# Redesigning an antibody Fv against a carboxymuconolactone decarboxylase-like protein

The target is a bacterial carboxymuconolactone decarboxylase-like domain-containing protein.

Target sequence: MLDRKTKELLQIVVEAALRADVDQIRAHVRVALREGATPREILEALEAVIMPMGGLAFRRGVQAWAAETGFAVPESSGSSA

Starting Fv, numbered sequentially along each chain: VH: QVQLVQSGAEVKKPGSSVKVSCKASGGSISDSFISWVRQAPGQGLEWMGWIKASVYLTNYAQKFQGRVIITADESSNTAYMELNSLKSEDTAVYYCAKGNLYYDEDGYAVVRNVIDIWGQGTMVTVSS VL: DIVLTQTPLSLPVSLGDQASISCRSSQSFLDSSGNSPIHWYLQKPGQSPKLLIYKTSDRFSGVPDRFSGSGSGTDFTLKISRVEAEDLGVYFCSQVDEEARITFGAGTKLELK

Modelled complex:
């Protein structure tokens, strides 16, 4: 039996891939956090959509994740070329 | 409109602990980042940590890790900051503060945890 | 950890002067527009700090248009086009890192000559 945390991580990934409304994805991020998922675990789950669905699906999921956790994925910056 | 009202001034001995409360009215603390920021006399602002109660997240500044405990009671709409093992250099005004999220017009960028509401501050004096 | 370096630490002015305060970040954390957002607060004597500018250049509600913020990368500036008496106090820049942790600059005291 999949535990609640794993089910919510799967739901986040599926809804990001399907381009669900950001508020709907946020609701599942919230439940995943309450069930013990860490902000980094949720980000790693979302990274799974990049290869099959491309960056826009990932970006939708990251927007929901950032809104709930306050975390960000920083873009590369100036310390190296 | 959200307001943050803090507990009254405290005088403490070195080695003791203090717990400051921060009660919100006009809105819920549950979905906000509630930060604690201190200011020693004549000094600048020093962020201590935050709590987001709705998702059971806390984050502490490295300097205070292990000495500070930030909690919240959602039913009373109150956040708390406890600072342990007090020293004279912990003498400061302690603020609670509400962080907010702002989006750009495209909805992509999230301007995270911008403090837009501050409590009135609580003076904590640590002296022998 | 982010370190924010403000200059100057004290800025004596006459009323009506233009004032300029600098904030340099030790890290470049870019948003989707390629900027590291900086926020500015004013603390008047005996008061809590108040938000002036967020996201580098956006004025908070009720903030007069004589306040402007600019900058990119690691270098940011707050300008006051004509200083008024109510503008006196300590200005802090602030930045939020990738885990929503907050750093403040040391402050710049704007005071009369």
């Amino acid at each position: 039996m999949l535990d609640r945390k794993t089910k919510e991580l799967l739901q986040i990934v599926v809804e990001a891939a399907l381009r669900a409304d950001v508020d709907q994805i946020r609701a599942h991020v919230r439940v995943a956090l309450r069930e013990g998922a860490t902000p980094r675990e949720i980000l790693e789950a979302l990274e799974a959509v990049i290869m099959p669905m491309g960056g826009l699906a990932f970006r939708r999921g990251v927007q929901a994740w950032a809104a709930e956790t306050g975390f960000a994925v920083p873009e590369s910056s100036g310390s190296s070329a | 409109q959200v307001q943050l009202v803090q507990s009254g001034a405290e005088v403490k001995k070195p080695g003791s602990s203090v717990k400051v409360s921060c009660k919100a009215s006009g809105g819920s603390i549950s979905d906000s980042f509630i930060s604690w920021v201190r200011q020693a006399p004549g000094q600048g602002l020093e962020w201590m940590g935050w709590i987001k109660a709705s998702v059971y997240l806390t984050n502490y500044a490295q300097k205070f890790q292990g000495r500070v405990i930030i909690t919240a009671d959602e039913s009373s709409n109150t956040a708390y900051m406890e600072l342990n093992s007090l020293k004279s250099e912990d003498t400061a005004v302690y603020y609670c503060a509400k962080g907010n999220l702002y989006y750009d017009e495209d909805g992509y960028a999230v301007v995270r945890n911008v403090i837009d509401i501050w409590g009135q501050g609580t003076m904590v004096t640590v002296s022998s | 950890d982010i370190v924010l370096t403000q200059t100057p630490l004290s800025l004596p002015v006459s009323l009506g002067d233009q004032a300029s305060i600098s904030c340099r970040s030790s890290q470049s954390f870019l948003d989707s527009s390629g900027n590291s957002p900086i926020h500015w607060y004013l603390q008047k004597p005996g008061q809590s700090p108040k938000l002036l500018i967020y996201k580098t250049s956006d004025r908070f509600s009720g903030v007069p248009d004589r306040f402007s913020g600019s900058g990119s990368g690691t270098d940011f500036t707050l300008k006051i086009s004509r200083v008024e008496a109510e503008d006196l106090g300590v200005y802090f820049c602030s930045q939020v890192d990738e885990e929503a942790r907050i750093t403040f600059g040391a402050g710049t005291k704007l005071e009369l000559k």

All structures and binding outcomes here are computed predictions, not measurements.

## Light-chain glutamates 98 and 99 to aspartate

In CDR-L3, Glu98 makes a backbone hydrogen bond with target Ala72 and lies against Ala72 and Pro74, while Glu99 contacts Phe71 and forms a salt bridge with Arg40. With both changed to aspartate, predicted binding is reduced relative to the starting baseline. The aspartates only graze the target, and both polar interactions disappear. The charge is the same, so shorter reach is the likely problem.

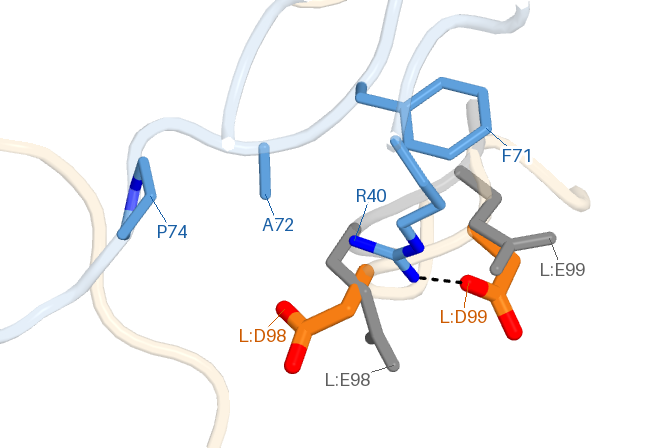
Light-chain aspartates 98 and 99 with target Arg40, Phe71, Ala72 and Pro74 (old side chains gray, new orange, target blue). In every panel, a dashed line is a polar contact in that particular model; the text goes by what most predictions agree on, which may be fewer bonds.

## Heavy-chain valine 55 to alanine and tyrosine 108 to phenylalanine

Val55 in CDR-H2 touches target Arg30 and Leu33, and Tyr108 in CDR-H3 touches Arg59. Predicted binding is essentially unchanged, so the baseline stays. Ala55 loses Arg30, while Phe108 adds Val62 and Gln63, and heavy-chain Asp106 gains a salt bridge to Arg59. Losses and gains may cancel.

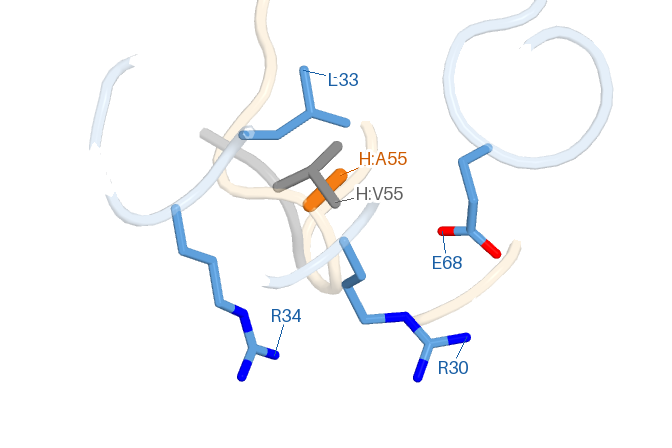
Heavy-chain valine 55 to alanine, with target Arg30, Leu33 and Arg34.

## Heavy-chain phenylalanine 33 to tyrosine and light-chain phenylalanine 29 to glutamine

Phe33 in CDR-H1 covers target Thr69 and Gly70, where a helix ends, and Phe29 in CDR-L1 rests against Pro74. The pair is predicted to destabilize the complex. Tyr33 hydrogen-bonds to the Thr69 backbone, but Gln29 loses contact, the pose shifts, and heavy-chain Lys52 loses its salt bridge to target Glu68. New polar contacts apparently cannot replace the original fit.

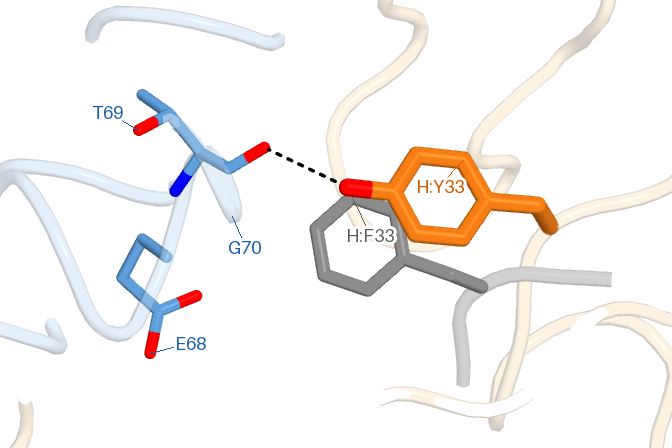
Heavy-chain phenylalanine 33 to tyrosine, with target Glu68, Thr69 and Gly70.

## Heavy-chain tyrosine 108 to phenylalanine and alanine 109 to proline

Tyr108 touches target Arg59, while its neighbor Ala109 has no stable contact. Predicted binding is improved, and this design becomes the baseline. Phe108 reaches Arg59, Gln63 and Val73, and Pro109 settles against Ala66. Proline plausibly supplies a compact nonpolar surface against the helix while stiffening CDR-H3, although neither substitution is tested alone.

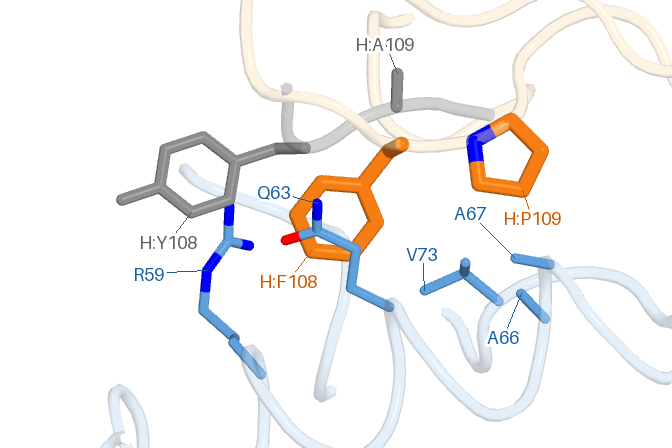
Heavy-chain Phe108 and Pro109 with target Arg59, Gln63, Ala66 and Val73.

## Heavy-chain phenylalanine 33 to aspartate and phenylalanine 108 to serine

Phe33 covers target Thr69 and Gly70, and Phe108 spans Arg59, Gln63 and Val73. The predicted effect is strongly negative. Neither replacement keeps a contact, and heavy-chain Lys52 loses its polar bonds to target Glu68. Small polar side chains probably leave too much of both patches uncovered.

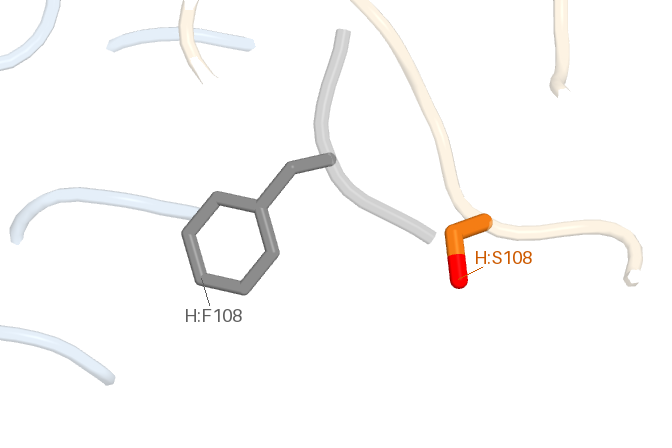
Heavy-chain phenylalanine 108 to serine, with the old binder overlaid on the new pose and no target residue near enough to draw.

## Heavy-chain valine 55 to leucine and tyrosine 56 to isoleucine

Val55 touches target Arg30 and Leu33, while Tyr56 lies along Arg34 and hydrogen-bonds to it. These substitutions reduce predicted binding. Leu55 keeps valine's partners, but Ile56, which has no side-chain hydrogen-bonding group, lets go of Arg34. Heavy-chain Phe33 also loses its contacts, suggesting that the disturbance spreads beyond CDR-H2.

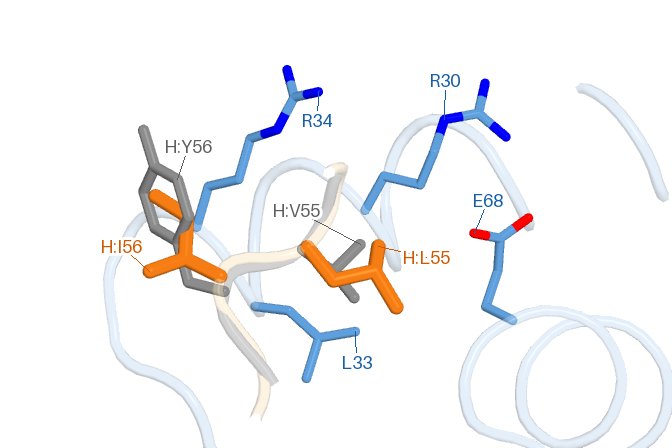
Heavy-chain Leu55 and Ile56 with target Arg30, Leu33 and Arg34.

## Heavy-chain tyrosine 56 to arginine and arginine 112 to phenylalanine

Tyr56 engages target Arg34, while Arg112 in CDR-H3 hydrogen-bonds to the Gly70 backbone and contacts Phe71 and Ala72. This design is predicted to destabilize the complex. Arg56 bonds to the Arg34 backbone but brings like charges close together. Phe112 touches Gly70 and Ala72 without the hydrogen bond. Either change could be responsible.

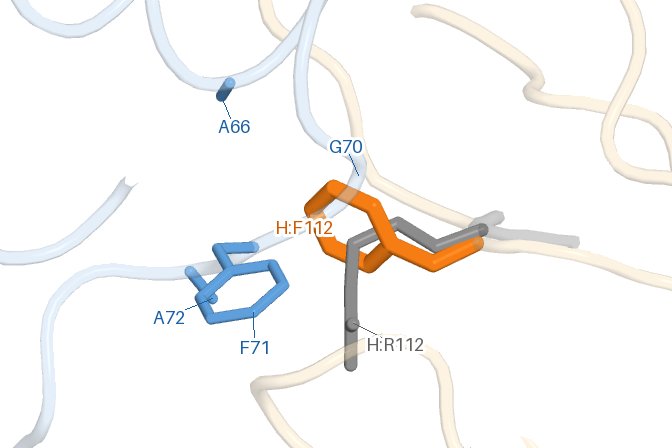
Heavy-chain arginine 112 to phenylalanine, with target Gly70, Phe71 and Ala72.

## Heavy-chain arginine 112 to histidine and light-chain glutamate 99 to leucine

Arg112 bonds to target Gly70, and Glu99, in this baseline, simply rests against Phe71. Predicted binding is sharply reduced. Yet His112 keeps the hydrogen bond and Leu99 keeps Phe71, so the local contacts do not explain the drop. Removing glutamate's negative charge near target Arg40 may matter, as may the lost salt bridge between heavy-chain Lys52 and target Glu68.

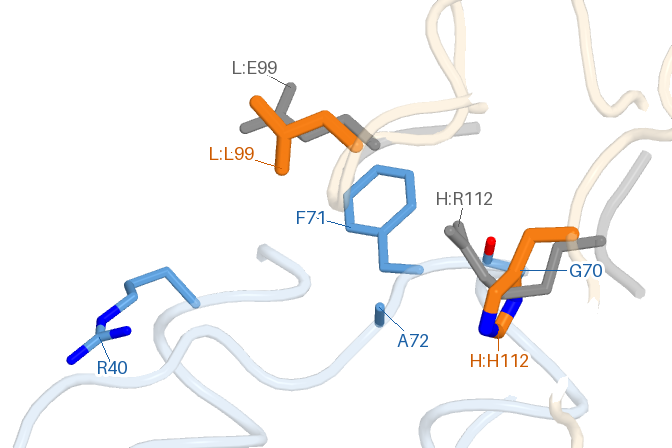
Heavy-chain His112 and light-chain Leu99 with target Arg40, Gly70 and Phe71.

## Heavy-chain phenylalanine 33 to leucine and proline 109 to phenylalanine

Phe33 lies over target Thr69 and Gly70, and Pro109 meets Ala66. The predicted effect is negative. Neither new residue holds a contact, and heavy-chain Phe108 slips off target Gln63 and Val73. Both replacements are hydrophobic, which suggests that shape matters as well as polarity.

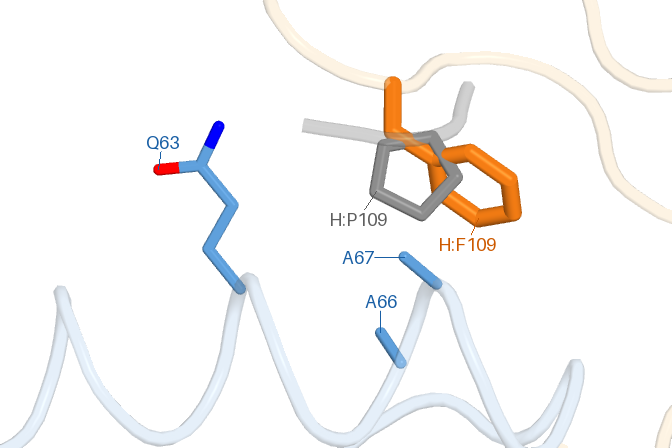
Heavy-chain proline 109 to phenylalanine, with target Gln63, Ala66 and Ala67.

## Heavy-chain tyrosine 56 to arginine and light-chain glutamate 98 to tyrosine

Tyr56 contacts target Arg34, while Glu98 now offers only its backbone hydrogen bond with Ala72. The combination is predicted to stabilize the complex and becomes the baseline. Tyr98 keeps that bond and lies along Ala72, Val73 and Pro74, a nonpolar stretch that should suit an aromatic ring. Light-chain Leu30 also picks up target Glu75. Arg56 again lies along Arg34 and bonds to its backbone, this time without the close approach of charges. Tyrosine's added packing is a plausible cause, but the individual contributions are unresolved.

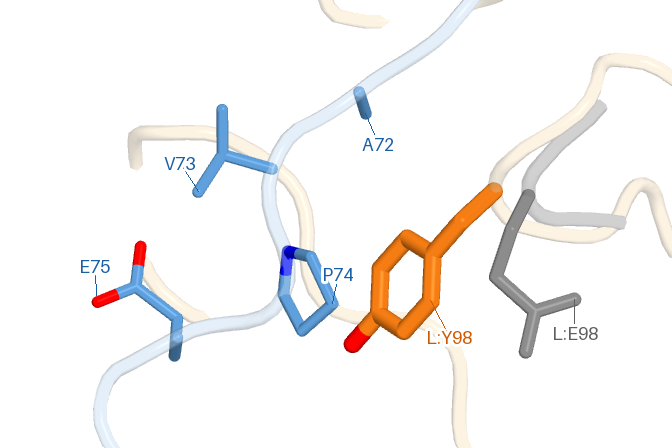
Light-chain glutamate 98 to tyrosine, with target Ala72, Val73 and Pro74.

## Heavy-chain phenylalanine 33 to glutamine and leucine 101 to lysine

Phe33 covers target Thr69 and Gly70, next to where Leu101 of CDR-H3 meets Ala67. Predicted binding is reduced. Gln33 has no lasting contact, Lys101 only brushes Ala67, and heavy-chain Trp50 loses target Phe71. The end of this helix seems to prefer nonpolar partners.

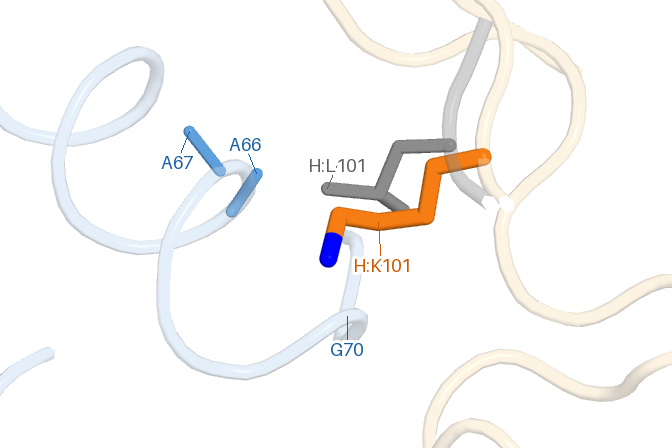
Heavy-chain leucine 101 to lysine, with target Ala66, Ala67 and Gly70.

## Heavy-chain phenylalanine 33 to proline and serine 54 to glutamate

Phe33 rests against target Thr69 and Gly70, and Ser54 in CDR-H2 hydrogen-bonds through its backbone to Arg34. Together the substitutions are predicted to destabilize the complex. Glu54 keeps that bond but forms no salt bridge with the nearby arginines. Pro33 loses contact, as do heavy-chain Leu57 with target Thr69 and Leu101 with Ala67, so lost packing probably goes uncompensated.

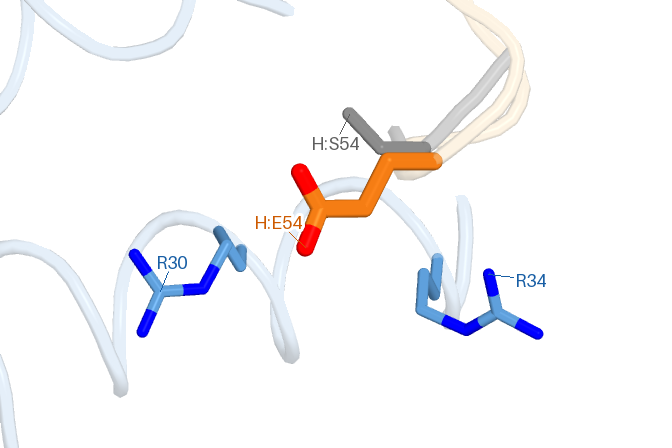
Heavy-chain serine 54 to glutamate, with target Arg30 and Arg34.

## Heavy-chain phenylalanine 33 to asparagine and light-chain glutamate 99 to lysine

Phe33 contacts target Thr69 and Gly70, and Glu99 the adjacent Phe71. Here the predicted effect is strongly negative. Asn33 disengages, while Lys99 still touches Phe71. Reversing the charge near target Arg40 may compound the loss of the ring.

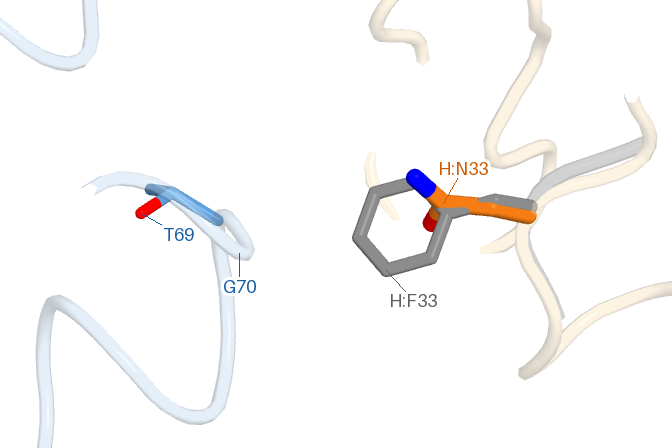
Heavy-chain phenylalanine 33 to asparagine, with target Thr69 and Gly70.

## Heavy-chain proline 109 to isoleucine and light-chain alanine 100 to tyrosine

Pro109 now sits against target Ala66 and Ala67, and Ala100 in CDR-L3 against Gly70. Predicted binding is greatly reduced. The complex cannot be modelled reliably, so there are no new contacts to interpret. Crowding at these close-fitting positions is one possibility.

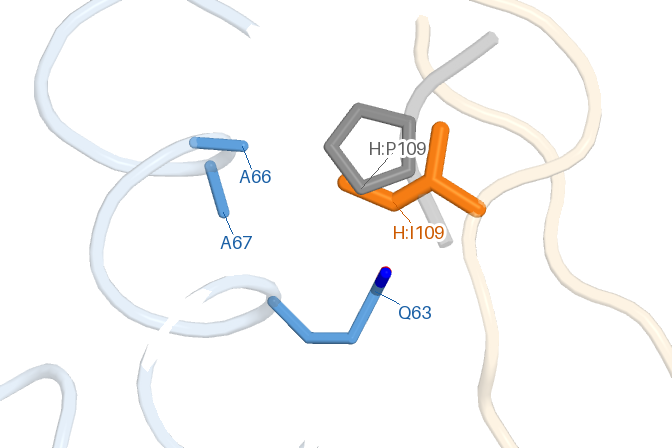
Heavy-chain proline 109 to isoleucine, with target Gln63, Ala66 and Ala67.

## Heavy-chain arginine 112 to isoleucine and light-chain aspartate 31 to proline

Arg112 bonds to the backbone of target Gly70 and touches Ala72, while Asp31 in CDR-L1 just grazes Glu75. The predicted effect is negative. Pro31 makes firmer contact with Glu75, but Ile112 loses the target, and heavy-chain Asp106 and Gly107 lose their backbone hydrogen bonds to target Gln63. The peripheral gain probably cannot offset a loosened CDR-H3.

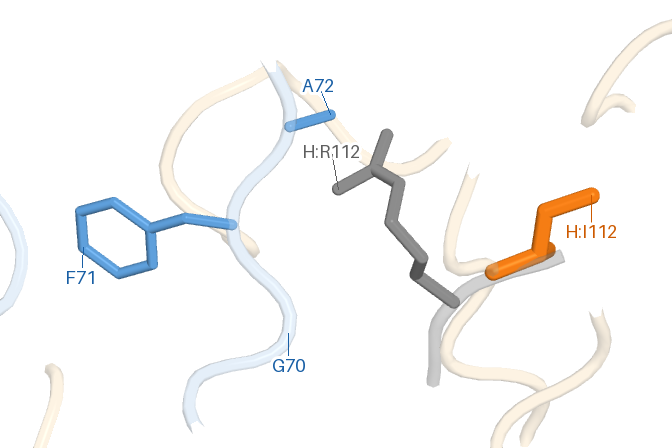
Heavy-chain arginine 112 to isoleucine, with target Gly70, Phe71 and Ala72.

## The final design and what the target favors

The best design carries heavy-chain Arg56, Phe108 and Pro109 with light-chain Tyr98. Its predicted binding is greatly improved over the start, with moderate confidence in the modelled interface.

Final sequence: VH: QVQLVQSGAEVKKPGSSVKVSCKASGGSISDSFISWVRQAPGQGLEWMGWIKASVRLTNYAQKFQGRVIITADESSNTAYMELNSLKSEDTAVYYCAKGNLYYDEDGFPVVRNVIDIWGQGTMVTVSS VL: DIVLTQTPLSLPVSLGDQASISCRSSQSFLDSSGNSPIHWYLQKPGQSPKLLIYKTSDRFSGVPDRFSGSGSGTDFTLKISRVEAEDLGVYFCSQVDYEARITFGAGTKLELK

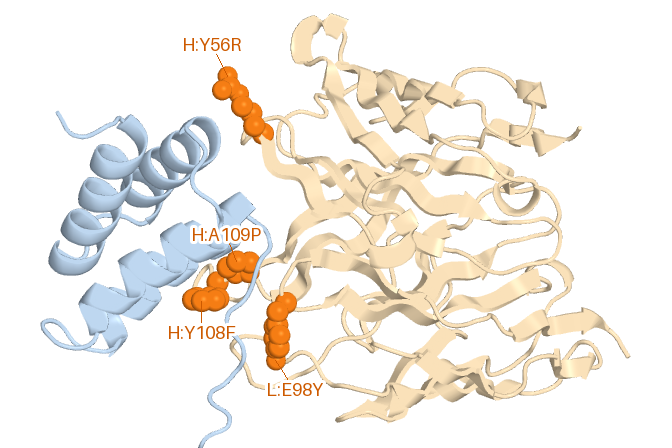
The whole final complex, with the target pale blue, the binder pale orange and the substituted side chains as orange spheres.

Because substitutions come in pairs, these preferences are inferences. The predictions favor close nonpolar packing along the target helix from Arg59 to Thr69 and the loop after it. On the heavy chain, that means Phe108 against target Arg59, Val62 and Gln63, compact Pro109 against Ala66 and Ala67, Leu101 against Ala67, and Phe33 over Thr69 and Gly70. On the light chain, it means an aromatic residue at 98 along target Ala72 to Pro74, a small one at 100, and glutamate at 99.

The favored polar contacts mostly use the target's backbone: heavy-chain Arg112 to Gly70, Lys52 to Glu68, and light-chain Tyr98 to Ala72. Heavy-chain 56 appears to need a long side chain that can both lie along target Arg34 and hydrogen-bond to it, as tyrosine and arginine do.

The predictions argue against replacing heavy-chain Phe33 or Arg112 or light-chain Glu99, since every such design fares worse. They also disfavor small polar or charged residues in place of the hydrophobic contacts, and extra bulk at heavy-chain 109 or light-chain 100.